Engineer: The target is a GIY-YIG domain-containing protein from Chloroflexota, possibly just one domain of it, and the binder is a nanobody.

Target sequence: MPARGTYLLILRLDRDVVGLPVGKLGALDFPAGYYLYIGSAFGSGGLPARLAYHAKRRKTRRHWHIDYLREHGELEEAWIIACPVRLEHAWVSALSAAPDVQPVAPGFGASDSPCTSHLFFSPVRPSSHTLAETLFQGIEKVSDCITHLSIEVHTFHDRQLTPA

Starting nanobody, numbered sequentially along its chain: DVQLVESGGGLVQAGGSLRLSCAASGFKFSNYWDYWGRQAPGKGREWVSGISQDGSEKYYADSVKGRFTISRDNAKNTLYLQMNNLKPEDTALYYCARMEYDRRWDRYWGQGTQVTVSS

The predicted pose of the binder on its target:
Amino acid sequence: MPARGTYLLILRLDRDVVGLPVGKLGALDFPAGYYLYIGSAFGSGGLPARLAYHAKRRKTRRHWHIDYLREHGELEEAWIIACPVRLEHAWVSALSAAPDVQPVAPGFGASDSPCTSHLFFSPVRPSSHTLAETLFQGIEKVSDCITHLSIEVHTFHDRQLTPA
Amino acid sequence: DVQLVESGGGLVQAGGSLRLSCAASGFKFSNYWDYWGRQAPGKGREWVSGISQDGSEKYYADSVKGRFTISRDNAKNTLYLQMNNLKPEDTALYYCARMEYDRRWDRYWGQGTQVTVSS
Repeated sequence: MPARGTYLLILRLDRDVVGLPVGKLGALDFPAGYYLYIGSAFGSGGLPARLAYHAKRRKTRRHWHIDYLREHGELEEAWIIACPVRLEHAWVSALSAAPDVQPVAPGFGASDSPCTSHLFFSPVRPSSHTLAETLFQGIEKVSDCITHLSIEVHTFHDRQLTPA
Repeated sequence: DVQLVESGGGLVQAGGSLRLSCAASGFKFSNYWDYWGRQAPGKGREWVSGISQDGSEKYYADSVKGRFTISRDNAKNTLYLQMNNLKPEDTALYYCARMEYDRRWDRYWGQGTQVTVSS
């Protein structure tokens, strides 16, 4: 069975995107910088299928809010934790508390709550170890994992995932 | 293979001091970050203090600033936490942790050492 779990995408916008229609959220503005999107992949195709889907810049049909923004930026990395425990909310909570990123676009990626956002912004590329610390601490608050945890970092190159 | 072993915990009266140690072994990568955490009864894990690989940058949670000091001895591959002016709310299982990066982030932690502060 393909691995299932939670992921974080790092998307870079090189220029401002103004008035972008994002499904039912309406037209939104996205300044240039770095966007962190949190999602999960517990369906039959798991993480490999979901990440391959996000790697495609253009899609004939958009299924998620991120699909609208994805076309306008460079998808640089996917951070992945393969785990049967649903960690999406833990990571959203951890990033919401982090001082170096801020939640943007209320309702983005959160079909059940218009006030919550699964999209975060930083004007500069977040530090890799600081991001890792934030994500691990988020897991630790909701889980008593006392052994080993692993977050894989996959790099996108020309619409393909490449092992780092 | 990889091991983090904490020691130095025990029972101490409020206002007292303890020094915790964490011996690291079996790690092969040179790109890592270390920290101490703790877990009090009935609570989630709490980050306490972190240190850069060369020891030049040290970070503390607000609840322990001015009372705890993190340090490291790289020749012994050992991390330390000097805890002064201990309070009953410092009672917890203290564990050290290492994050390593080599194409993925790996987080390890030890079994912990119990610190109990009596009033």

Where does it sit?

Analyst: Against a target helix running from S128 to E140 and a neighbouring strand, H148 to V153. The nanobody's CDR3 pairs with that strand backbone to backbone and reaches across to the helix, helped by CDR1 and framework residues. Every structure and binding outcome here comes from computation, not measurement.

Engineer: What does F29S in the nanobody's CDR1 do?

Analyst: It gives a large predicted gain and becomes the working design. Neither side chain keeps steady contact with the target, so the effect is presumably indirect, perhaps through loop shape. Elsewhere, framework R45 gains a hydrogen bond to the backbone of target D144, and framework W109 gains one to target E140.

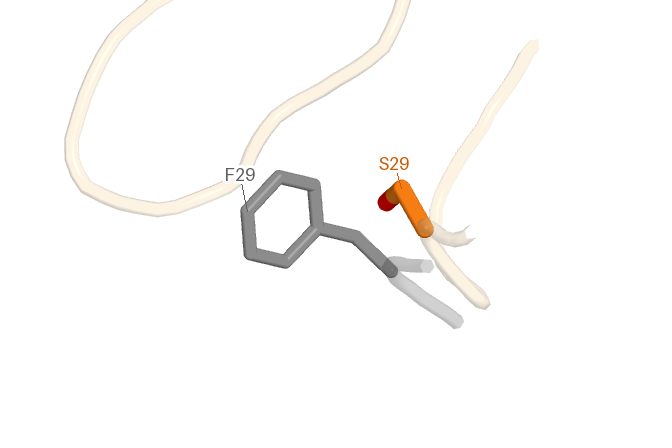
F29S, with no target residue near enough to draw; close-ups show the old side chain in gray, the new in orange and any target residues in blue. Only one of the repeated predictions is pictured each time, with dashes for its possible hydrogen bonds; the text goes by what most predictions agree on, which may be fewer bonds.

Engineer: And W33Y, in the same loop?

Analyst: The predicted effect is negative, so W33 stays. Tryptophan both rests against target H129 and hydrogen-bonds to it, while tyrosine keeps the contact without the bond. Binder Y35 also loses its bond to that histidine and its contact with target E133, suggesting a looser hold on the helix.

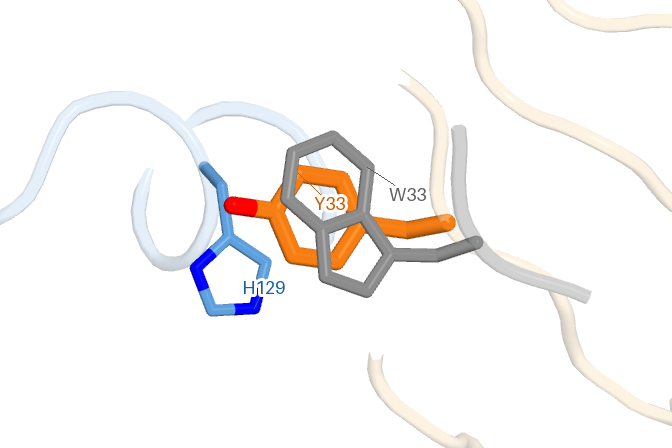
W33Y beside target H129.

Engineer: What about reversing a charge in CDR3 with R107E?

Analyst: That is predicted to impair binding severely. The arginine lies against target F136, forms a salt bridge with target E140 and shares a backbone hydrogen bond with target L149. The mutant cannot be placed reliably, so its contacts are unknown, but repulsion from E140 is a plausible cause.

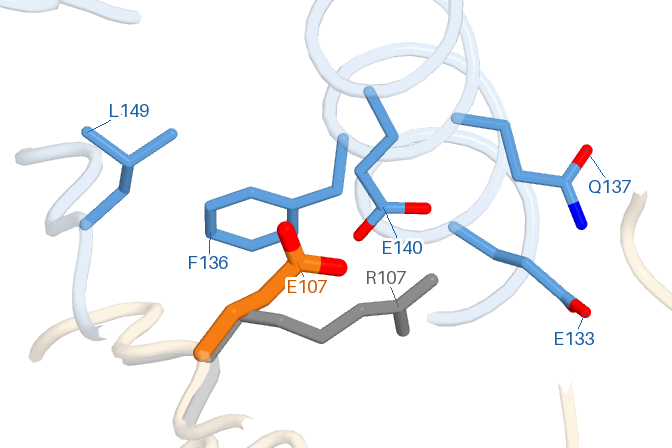
R107E laid onto the earlier design's pose, with target E133, F136, Q137, E140 and L149.

Engineer: How does D106M fare, next door?

Analyst: It brings a large predicted loss. Aspartate hydrogen-bonds to H148 and S150 on the target strand, whereas methionine merely leans on L149 and S150. Binder R104 gains a salt bridge to target E152, but that apparently cannot replace the lost polar contacts.

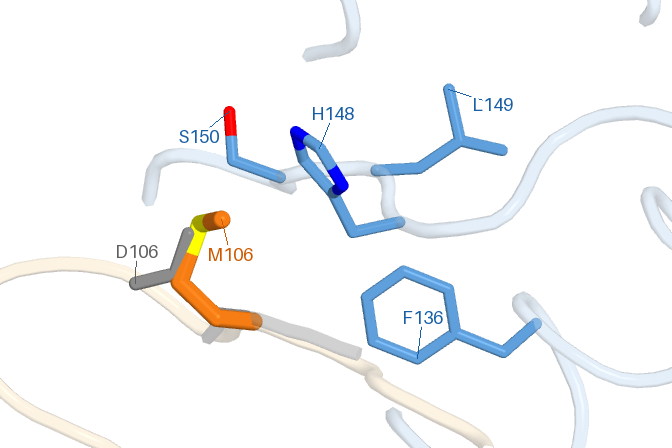
D106M with target F136, H148, L149 and S150.

Engineer: And D106E at the same position?

Analyst: It is predicted to diminish binding, though less drastically. Glutamate still bonds to target H148 and S150, so the contacts don't readily explain the loss. Its extra methylene may make those bonds harder to hold. D106 stays.

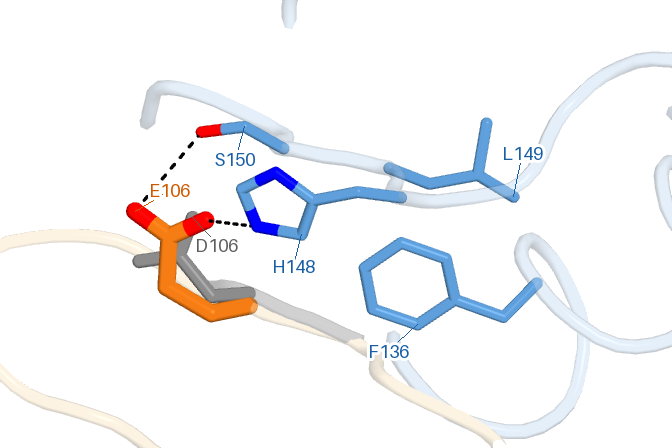
D106E with target F136, H148, L149 and S150.

Engineer: What happens with M99K, near the start of CDR3?

Analyst: The predicted effect is strongly negative. Methionine nestles against H129, A132, E133 and F136 on the target helix, and with lysine no dependable arrangement emerges. Burying a charge beside the alanine and phenylalanine is probably costly.

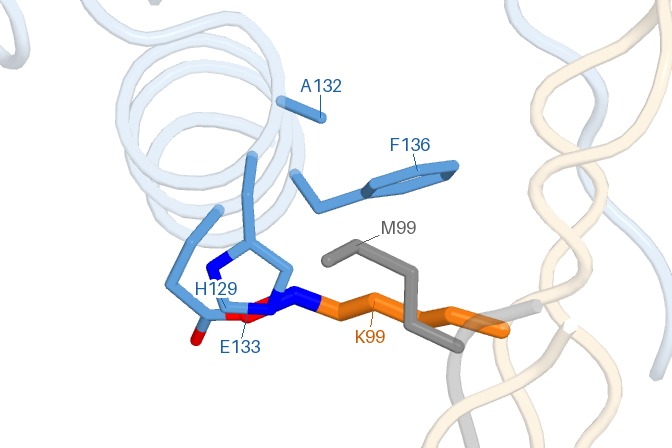
M99K with target H129, A132, E133 and F136.

Engineer: What about arginine there, M99R?

Analyst: That is also a large predicted loss, with no trustworthy placement. Target E133 might look like a salt-bridge partner, but the surface methionine covers seems to need a nonpolar side chain.

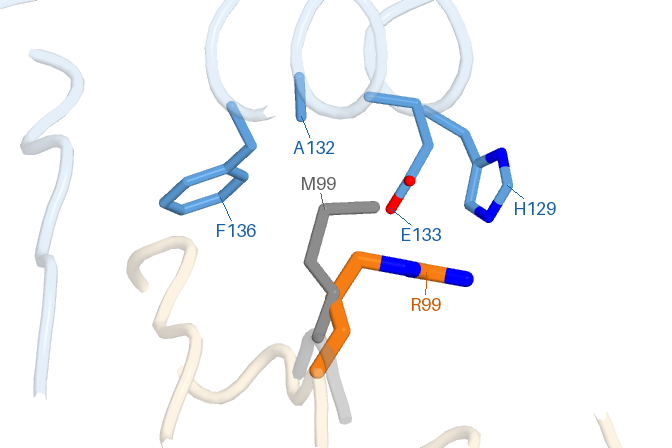
M99R with target H129, A132, E133 and F136.

Engineer: And M99H?

Analyst: It is predicted to be highly deleterious, and the complex is again uncertain. Histidine is mostly uncharged, so charge alone is unlikely to explain these mutants. Methionine's flexible, hydrophobic chain probably fits where polar groups do not, and it is retained.

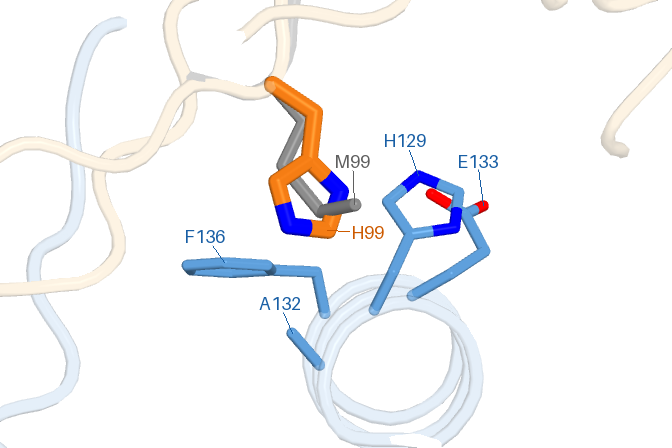
M99H with target H129, A132, E133 and F136.

Engineer: Further along CDR3, what does R103G do?

Analyst: It is predicted to improve binding and joins F29S in the working design. Arginine has no lasting target contact, and glycine only grazes target V153. Target E133 gains a hydrogen bond from binder Y35 and a salt bridge from binder R107, while framework R45 loses its bond to target D144. Glycine may let the loop turn more comfortably.

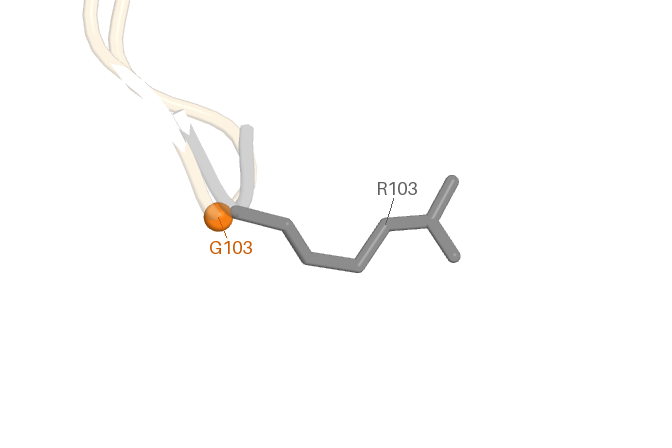
R103G, with no target residue near enough to draw.

Engineer: What about its neighbour, R104T?

Analyst: The mutation is predicted to be roughly neutral. Arginine's contact with target S150 gives way to a threonine contact with target E152, apparently an even trade along the strand. The working design keeps R104.

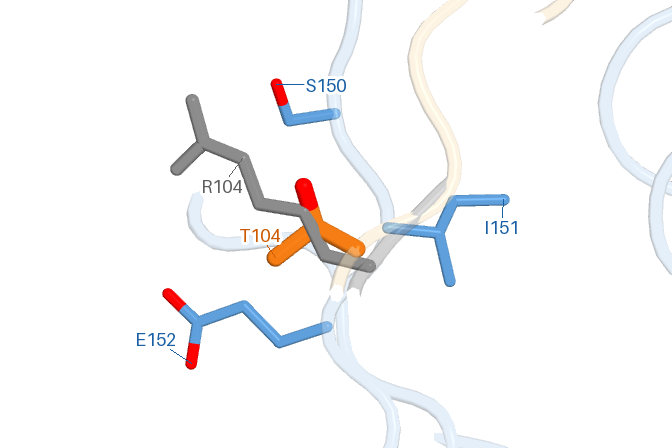
R104T beside target S150, I151 and E152.

Engineer: How does R107L fare?

Analyst: It is predicted to boost binding greatly and is carried forward. Leucine gives up the salt bridges to target E133 and E140 but keeps the contact with target F136 and the backbone bond to target L149. In the framework, R45 now forms a salt bridge with target E140, while W47 hydrogen-bonds to that glutamate and meets F136. A compact hydrophobic residue seems to suit the phenylalanine while leaving the glutamate to the framework.

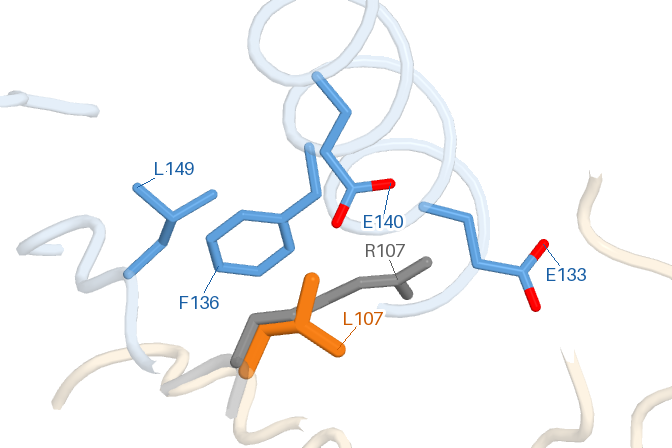
R107L with target E133, F136, E140 and L149.

Engineer: Over in CDR2, what is the effect of Y59D?

Analyst: A large predicted loss. Tyrosine only brushes target E133, and aspartate makes no steady contact, so direct contacts hardly explain the size. An added negative charge near the acidic helix face may be unfavourable. Framework R45 also loses a bond to the backbone of target I146, and framework W109 lets go of target E140.

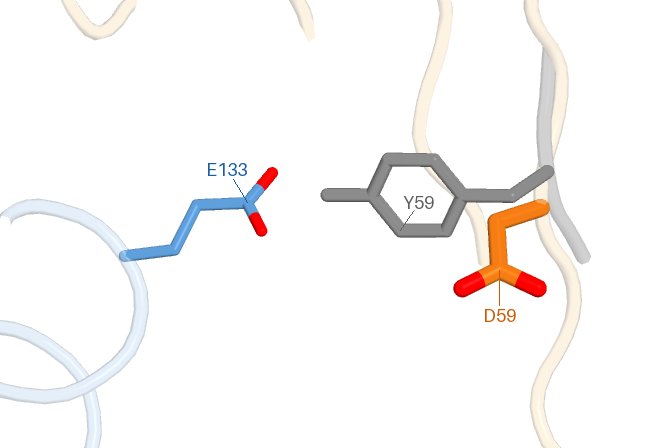
Y59D near target E133.

Engineer: Back in CDR3, what about L107Y?

Analyst: It is predicted to diminish binding sharply, so leucine stays. Tyrosine preserves leucine's contacts, lies against target E140 and L149, and even hydrogen-bonds to E140. However, binder W47 no longer rests on target F136 and E140, and binder R45 loses its bond to target I146. The larger ring probably makes its contacts at the framework's expense.

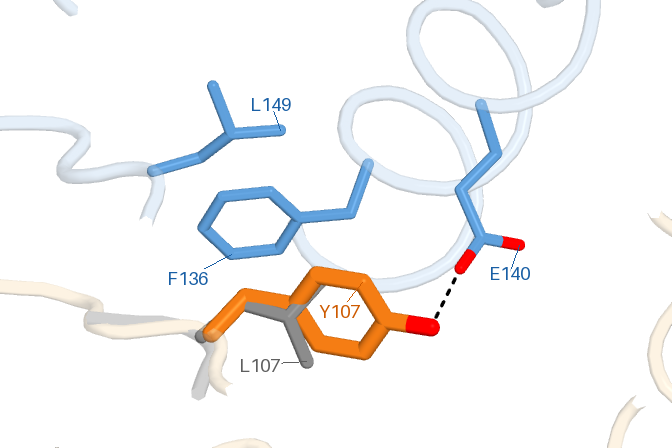
L107Y with target F136, E140 and L149.

Engineer: What does D106R do?

Analyst: Its predicted effect is strongly negative. Arginine touches target S150 but forms neither of aspartate's hydrogen bonds to target H148 and S150. Binder W109 also loses its backbone pairing with target T147. Together with the methionine and glutamate mutants, this suggests the strand prefers a short hydrogen-bond acceptor here.

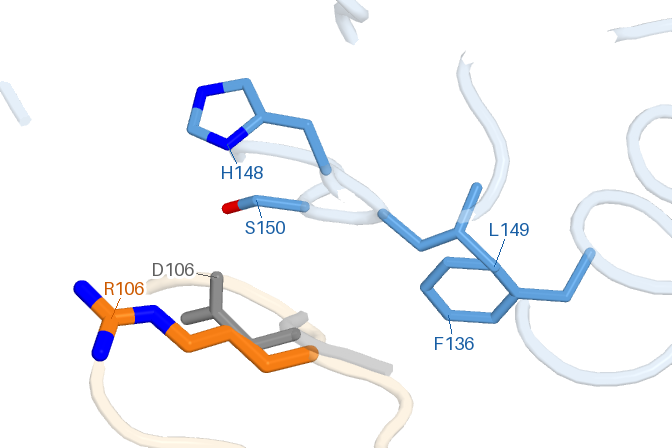
D106R with target F136, H148, L149 and S150.

Engineer: And W105I, one position earlier?

Analyst: That is predicted to impair binding badly. Tryptophan spans target W79, S128, H129, A132 and F136 and hydrogen-bonds to S128. Isoleucine keeps the hydrophobic partners and the backbone bond to target I151, and adds target V153, but no longer reaches S128 or H129. This pocket between helix and strand appears to need the indole's breadth and hydrogen bonding as well as its hydrophobicity.

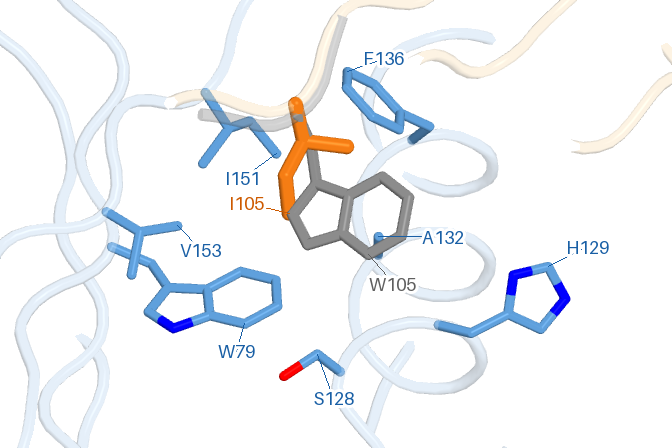
W105I with target W79, S128, H129, A132, F136, I151 and V153.

Engineer: What happens with G103D?

Analyst: It is predicted to be strongly deleterious, so glycine remains. The faint contact with target V153 disappears, as do the hydrogen bonds from binder W105 to target S128 and from binder R45 to target I146. Since both arginine and aspartate fare worse than glycine, backbone freedom may matter more here than charge.

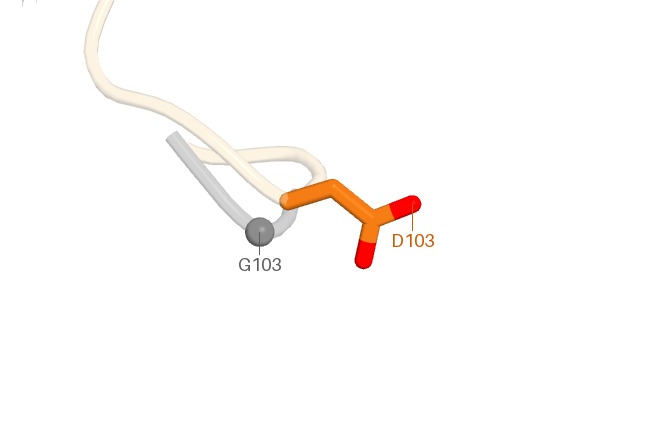
G103D, with no target residue near enough to draw.

Engineer: Which design comes out best overall?

Analyst: F29S/R103G/R107L, with a large predicted gain over the start and a confidently modelled interface.

Its sequence: DVQLVESGGGLVQAGGSLRLSCAASGFKSSNYWDYWGRQAPGKGREWVSGISQDGSEKYYADSVKGRFTISRDNAKNTLYLQMNNLKPEDTALYYCARMEYDGRWDLYWGQGTQVTVSS

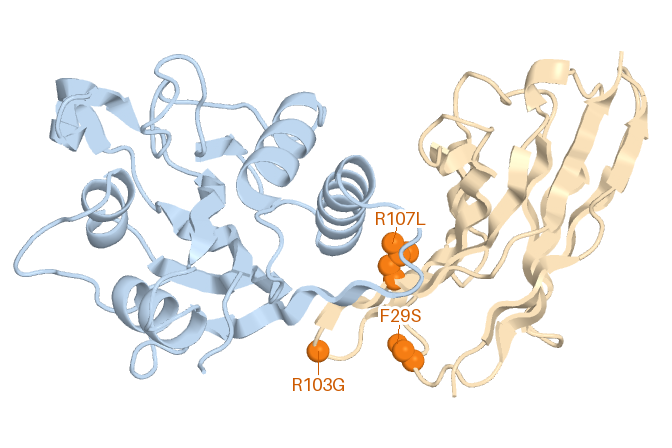
The whole final complex, with the target pale blue, the binder pale orange and the side chains that differ from the start as orange spheres.

Engineer: So what does this target want from a binder?

Analyst: The predictions favor a CDR3 that pairs with the target strand and covers the helix around target A132 and F136 with well-fitted hydrophobic side chains. On the binder, that means flexible M99, broad W105 and compact L107, with short, acidic D106 bonding to target H148 and S150. Around this core, binder W33 and Y35 hold target H129, while framework R45, W47 and W109 engage target E140.

Binder positions with little direct contact matter too: the predictions favor serine at 29, tyrosine at 59 and glycine at 103, while 104 accepts arginine or threonine. They argue against basic or polar residues at 99, acids at 59, 103 or 107, smaller replacements for the tryptophans at 33 and 105, longer side chains at 106, and a bulky ring at 107.